# Reshaping a nanobody against an excisionase family protein

The target is an excisionase family DNA binding protein from Neorhizobium alkalisoli.

Target sequence: MTLLSDEIIDGDLLMGAPAIAKFLGVTQRQVYRLTYEKIVPHFKLGGTVAARRSSLSAWMKQAEARAAA

Starting nanobody, numbered sequentially along the chain: QVQLQESGGGLVQAGGSLTLSCAVSGLIEDLFRYGWFRQAPGKEREFVAAIVMVRGRTYYTDSVKGRFTISRDNAKNTVFLQMNSLKPEDTAVYYCAASDRLDFDKLRSASGYDYWGQGTQVTVSS

Predicted starting complex, target first:
């Protein structure tokens, strides 16, 4: 085990399109569109798309705030 | 190709309630947002409500908050607009709309939606 990041160690990491899709409530195909079009915060781990739940939540909050304005 | 068909419109007395339905068919798996818009005679089509697929978030124009509720069936083929406490000012043709846009831009604008139904008339009498 490592202490590289409490957010990663405590399950903040979503590995792969299926995990991200479940968190966002969208399809895996939509996850690939969201990441390819650089709409959501994400990164790659060994060729696998990944994202932090905390980063996705912050992105949603900011996007919703702009839509309401 | 996506097709939208509204139903449930009609004549209702002020203070009454009505539920609009929007049947969605075709290549629906890519749709990210649904909206309801309305257009009164001689007026521009105006935003009423939207629901986005991302965690099922909903949005409303101020004049309908607390009275209207947008929702989507778990099967994801039907979008609803529950309208309570109806006023004569709510009289309009109501349109269901959808898009595969992934962002929240133009969520409250007709230009943010690519697919439209033919509309259903709602008439609220005093």
């Amino acid at each position: 085990m490592t202490l590289l990041s409490d957010e990663i160690i405590d399950g903040d990491l979503l590995m792969g399109a299926p995990a991200i899709a479940k968190f966002l409530g969208v399809t895996q195909r939509q996850v690939y569109r969201l990441t390819y079009e650089k709409i959501v915060p994400h990164f790659k781990l060994g060729g696998t798309v990944a994202a932090r739940r905390s980063s996705l939540s912050a992105w949603m909050k900011q996007a919703e705030a702009r839509a309401a304005a | 190709q996506v097709q939208l068909q509204e139903s449930g419109g009609g004549l209702v007395q002020a203070g009454g309630s009505l539920t609009l339905s929007c049947a969605v068919s075709g290549l629906i798996e890519d749709l990210f947002r649904y909206g309801w818009f309305r257009q009164a005679p001689g007026k521009e089509r105006e935003f009423v409500a939207a629901i986005v697929m991302v965690r099922g978030r909903t949005y409303y124009t101020d004049s309908v908050k607390g009275r209207f509720t947008i929702s989507r069936d778990n099967a994801k083929n039907t979008v609803f607009l529950q309208m309570n406490s109806l006023k004569p000012e709510d009289t309009a043709v109501y349109y269901c709309a959808a898009s595969d846009r992934l962002d929240f831009d133009k969520l409250r604008s007709a230009s943010g939606y690519d697919y439209w139904g033919q509309g259903t008339q709602v008439t609220v009498s005093s």

Every structure here, and every verdict on how a change affects binding, is computed rather than measured.

## 1. E29D/F32L

When E29D/F32L is introduced into the binder's CDR1 loop, the complex is predicted to be weaker. One replacement shortens an acidic side chain, and the other trades an aromatic ring for a smaller aliphatic group. Neither this candidate nor the starting design can be placed reliably on the target, so contacts offer no explanation. The starting design remains the parent, the sequence on which the next candidate is built.

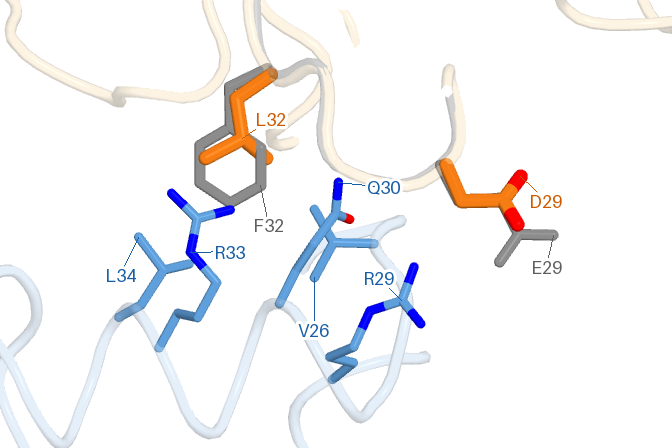
E29D/F32L near target V26, R29, Q30, R33 and L34, with old side chains in gray, new ones in orange and target residues in blue. Each close-up shows one of several predicted models, with close polar atoms joined by dashes; the description keeps to bonds found in a majority of the models.

## 2. L107Y

Swapping in L107Y is expected to leave the nanobody about as good a binder as before. This CDR3 position gains a ring and a hydroxyl, but the binding geometry stays too uncertain to say what either side chain touches. The parent keeps its leucine.

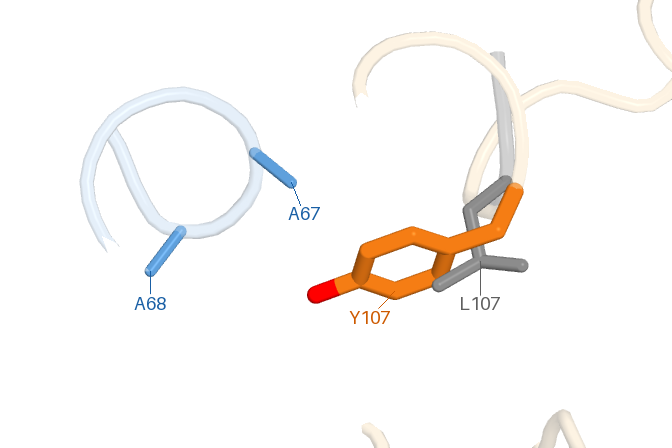
L107Y beside target A67 and A68.

## 3. V54T/R55L

When you put V54T/R55L into CDR2, predicted affinity falls. Position 54 becomes more polar at similar size, while position 55 gives up a positive charge. There is still no dependable model of the complex, and either replacement could be responsible. Both are dropped.

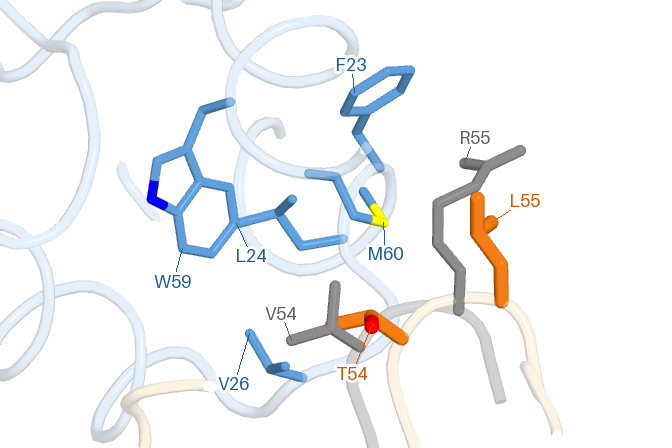
V54T/R55L with target F23, L24, V26, W59 and M60.

## 4. V54I/F104Y

The V54I/F104Y variant brings a predicted gain in affinity, and the binder now settles into a credible position. In CDR2, I54 rests against target W59 and M60. In CDR3, Y104 lies along target W59, A63 and A67, on successive turns of a helix.

Isoleucine adds nonpolar surface beside two hydrophobic residues, and the target's small alanines leave room for a ring. Both fits make chemical sense, but their contributions cannot be separated. This candidate becomes the parent.

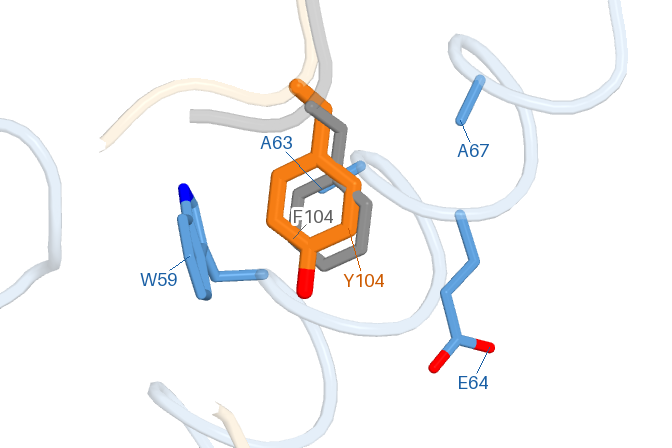
F104Y with target W59, A63, E64 and A67.

## 5. R55L/L102Y

With R55L/L102Y introduced, the modelled complex is far weaker. In the parent, CDR2's R55 hydrogen bonds to the backbone of target F23, makes a backbone-to-backbone bond with L24, and nestles against F23, L24 and M60. CDR3's L102 meets target R33, L34 and I39.

A leucine side chain cannot donate hydrogen bonds, and tyrosine may crowd position 102, though the candidate has no reliable placement in which to check either idea. The parent stays.

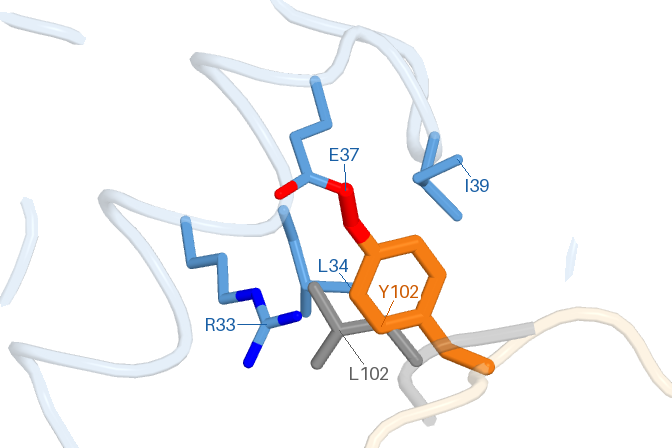
L102Y among target R33, L34, E37 and I39.

## 6. M53G/Y104F

Swapping in M53G/Y104F gives a much weaker predicted binder, whose position on the target is uncertain. The parent's M53, in CDR2, only grazes target L24, G25, V26 and Q30, but glycine could loosen the loop. Phenylalanine strips the hydroxyl from the ring that lies on target W59, A63 and A67. Either might matter, and neither is kept.

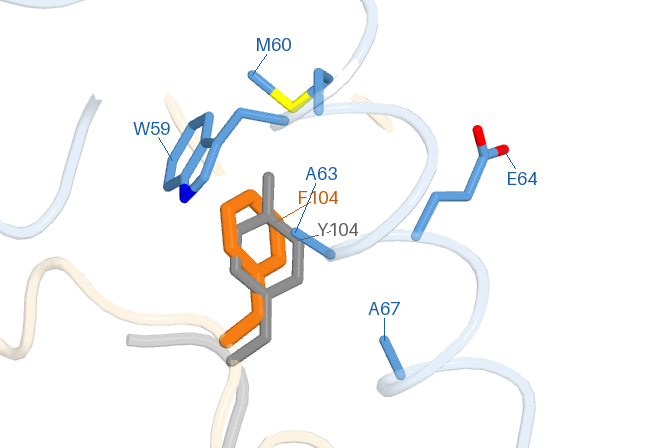
Y104F with target W59, M60, A63, E64 and A67.

## 7. R55S/Y59I

Put R55S/Y59I into CDR2, and computed affinity falls sharply. Serine is probably too short to cover target F23, L24 and M60 as arginine does, while isoleucine removes the tyrosine that leans on target E64. The candidate cannot be positioned with confidence, so the parent is unchanged.

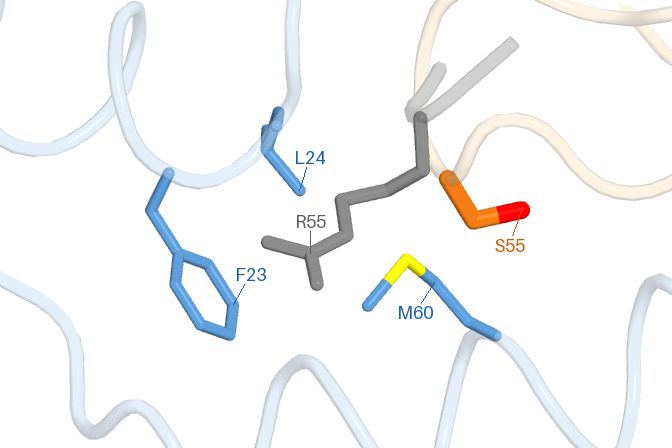
R55S beside target F23, L24 and M60.

## 8. R33Q

The binder variant R33Q shows a predicted affinity gain. Neither arginine nor glutamine at this CDR1 position holds a lasting contact with the target, but the interface shifts. Binder F32 picks up target R33, binder L102 gains target W59 while leaving R33 and L34, and binder Y59 leaves target E64.

The effect looks indirect. Removing a positive charge may ease the loop's approach to target R29 and R33, or it may alter the loop's shape. R33Q is carried forward.

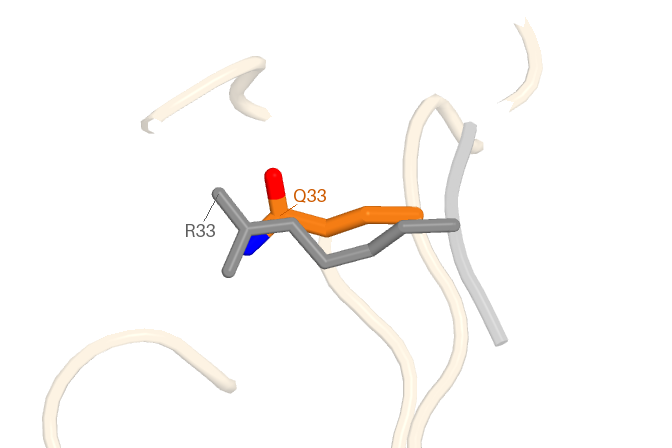
R33Q on the binder, with no target residue close enough to draw.

## 9. M53A

When M53A is introduced into CDR2, the complex is predicted to be tighter. Alanine brushes the same target residues as methionine: L24, G25, V26 and Q30. Elsewhere, binder R55 stops packing against target F23, and binder L102 leaves target W59.

These contacts do not explain the gain. Perhaps a small side chain lets the loop settle while restraining the backbone more than glycine would. This is the new parent.

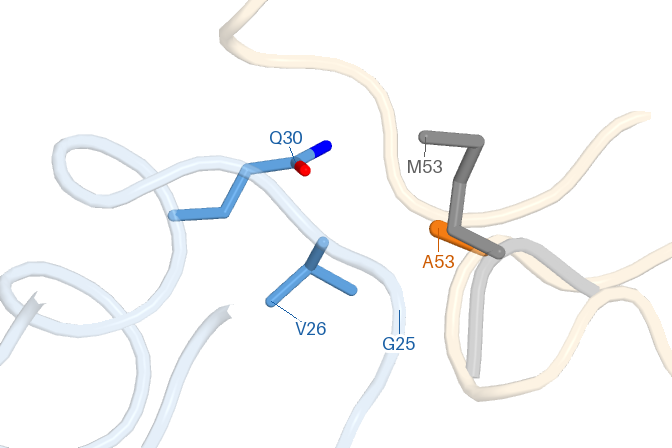
M53A near target G25, V26 and Q30.

## 10. D30V/R55Q

Swapping in D30V/R55Q is expected to leave a far weaker binder. In CDR1, the parent's D30 forms salt bridges with target R29 and R33, plus a backbone hydrogen bond to that R33. Valine merely skims target R29, Q30 and R33.

Binder Q55, meanwhile, preserves the hydrogen bonds to target F23 and L24 and the packing against L24 and M60. That points toward the lost aspartate, although the pair does not isolate it. Neither replacement is kept.

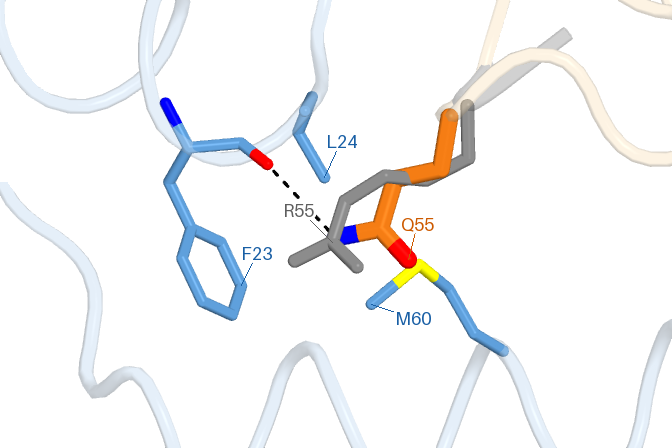
R55Q with target F23, L24 and M60.

## 11. E29T/F32Q

When you put E29T/F32Q into CDR1, predicted affinity roughly holds. T29 gives up glutamate's contact with target R29, and Q32 keeps target Q30 and L34 but loses R33. Binder D30 gains packing and a hydrogen bond with target T27, plus a backbone hydrogen bond to R29. Both it and binder D100 lose their backbone hydrogen bonds to target R33. The gains and losses may cancel, and the parent stays.

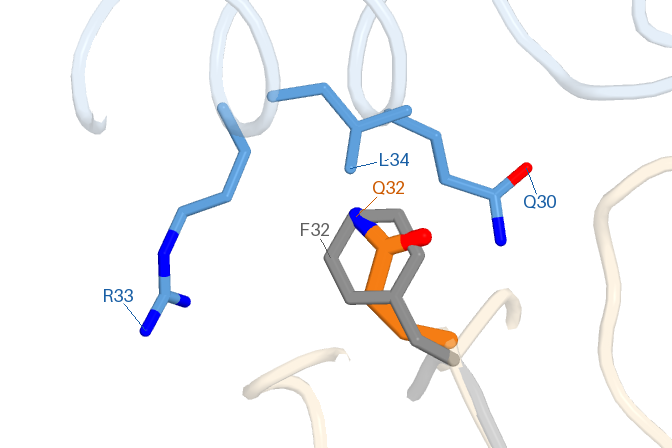
F32Q beside target Q30, R33 and L34.

## 12. R108M

The R108M variant comes with a predicted loss of affinity. In CDR3, R108 hydrogen bonds to the backbone of target A67 and rests on A69. Methionine only brushes A67, and binder Y59 loses its own contact with that residue. The end of a helix exposes backbone carbonyls, which plausibly suit a positive hydrogen bond donor better than a nonpolar chain. Arginine is retained.

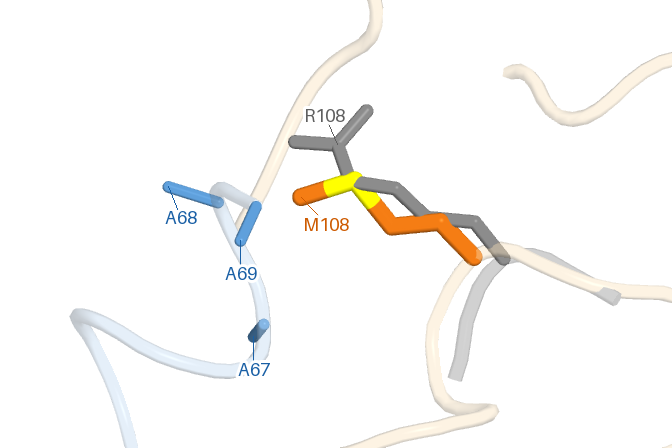
R108M near target A67, A68 and A69.

## 13. R57G

Once R57G is introduced, the computed complex is much weaker. This CDR2 arginine lies against target E64 and forms a salt bridge with it, whereas glycine makes no persistent contact. As a lone replacement, it ties the loss to position 57. The missing charge pair is the likely cause, possibly compounded by a floppier loop. The parent keeps R57.

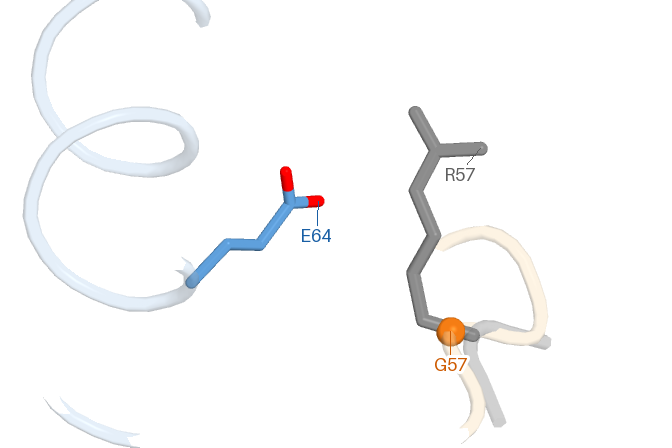
R57G opposite target E64.

## 14. Y59L/Y104N

Swapping in Y59L/Y104N leaves a far weaker predicted binder, with no trustworthy placement. In the parent, CDR2's Y59 touches target A67, while CDR3's Y104 spans target W59, A63 and A67. Removing both rings probably takes away much of the surface covering this helix, though the share of each is unknown. Both tyrosines stay.

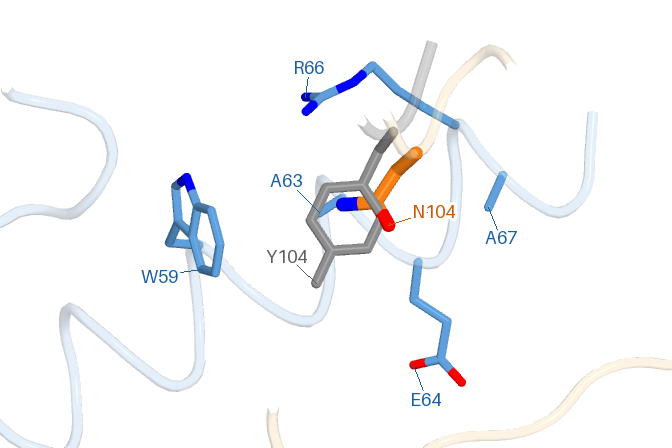
Y104N with target W59, A63, E64, R66 and A67.

## 15. F32Y/D105Q

Put F32Y/D105Q into the binder, and modelled affinity drops steeply. In CDR1, Y32 keeps phenylalanine's contacts with target Q30, R33 and L34 and adds a hydrogen bond to the Q30 backbone. In CDR3, Q105 still touches target R66 but lacks aspartate's salt bridge to it.

The lost charge pair is the more visible suspect, although burying a new hydroxyl can also carry a cost. The candidate is set aside.

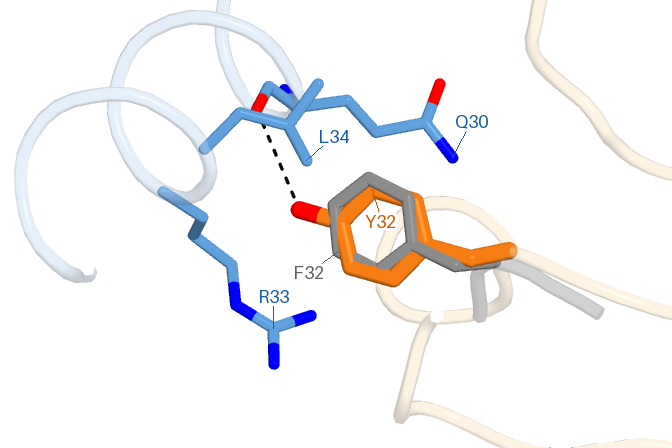
F32Y beside target Q30, R33 and L34.

## 16. R55L

On its own, R55L gives a predicted affinity loss. Leucine preserves the packing against target L24 and M60 and the backbone-to-backbone bond with L24. What disappears is the hydrogen bond to the target's F23 backbone, suggesting that arginine's polar tip matters.

The loss is milder than in candidate 5, which hints that L102Y added harm there, though the parents differ. R55 stays.

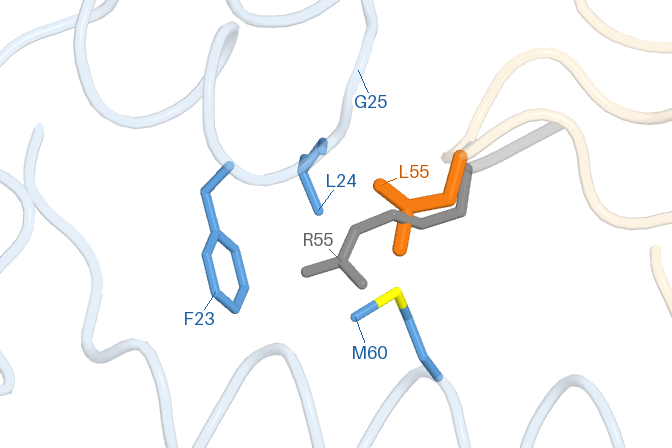
R55L with target F23, L24, G25 and M60.

## 17. A53T

When A53T is introduced, the complex is predicted to be far weaker. Both side chains make only glancing contact with target L24, G25, V26 and Q30, so the contacts give no reason. Since alanine also outperforms methionine, this CDR2 position may have little room, and threonine's branch next to the backbone could distort the loop. Alanine is retained.

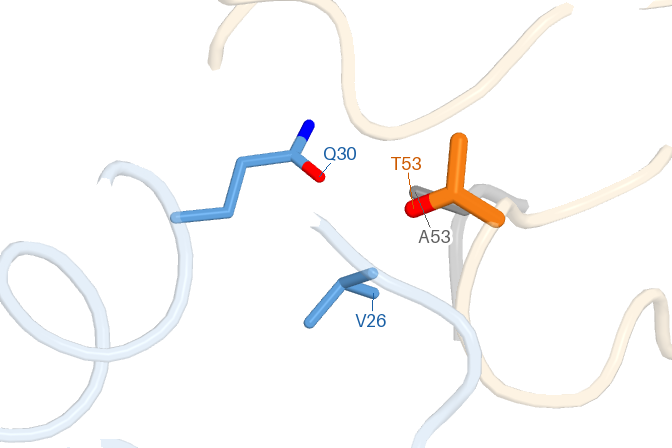
A53T near target V26 and Q30.

## 18. R55G/R57S

Swapping in R55G/R57S is expected to make the nanobody a much weaker binder, and its placement becomes uncertain. CDR2 loses both the side chain that engages target F23, L24 and M60 and the one that pairs with target E64. The result agrees with the single replacements at these positions, and the parent stands.

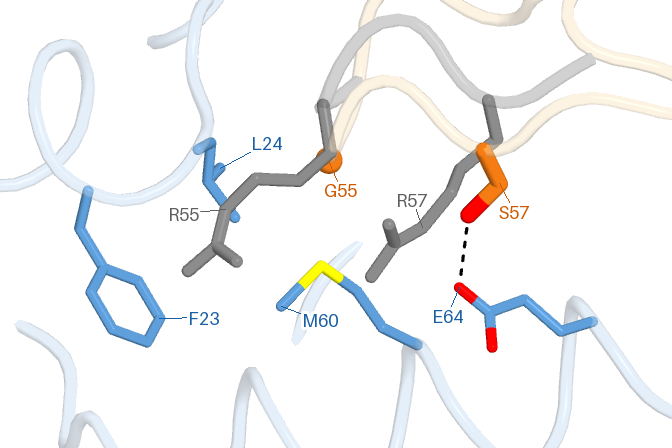
R55G/R57S with target F23, L24, M60 and E64.

## What this target wants from a binder

The best design is candidate 9, carrying R33Q/M53A/V54I/F104Y. It is predicted to bind far better than the start, with moderate confidence in the modelled interface.

Final sequence: QVQLQESGGGLVQAGGSLTLSCAVSGLIEDLFQYGWFRQAPGKEREFVAAIVAIRGRTYYTDSVKGRFTISRDNAKNTVFLQMNSLKPEDTAVYYCAASDRLDYDKLRSASGYDYWGQGTQVTVSS

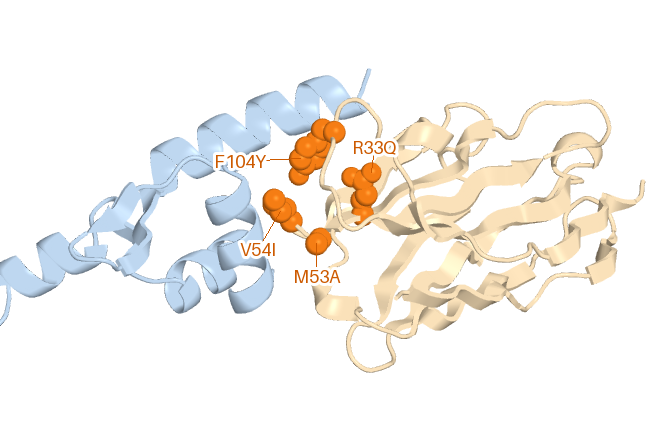
The whole final complex, with the target in pale blue, the binder in pale orange and side chains that differ from the start as orange spheres.

The predictions favor a hydrophobic center, with binder I54 and Y104 covering the target helix around W59, M60, A63 and A67, and binder Y59 alongside. Around it they favor matched charges: binder R57 opposite target E64, D30 opposite target R29 and R33, and D105 opposite target R66. The case for R57 is the most direct, since the aspartates change only in paired replacements.

They also favor long hydrogen bond donors at binder positions 55 and 108, where arginine reaches the target backbone. In supporting roles, alanine does best at binder position 53, and glutamine beats arginine at 33. Binder positions 29 and 32 appear more tolerant, at least of E29T/F32Q.

For predicted affinity, the changes to avoid are neutralizing the salt bridges, making 55 or 108 nonpolar, removing both rings at 59 and 104, and adding bulk at 53.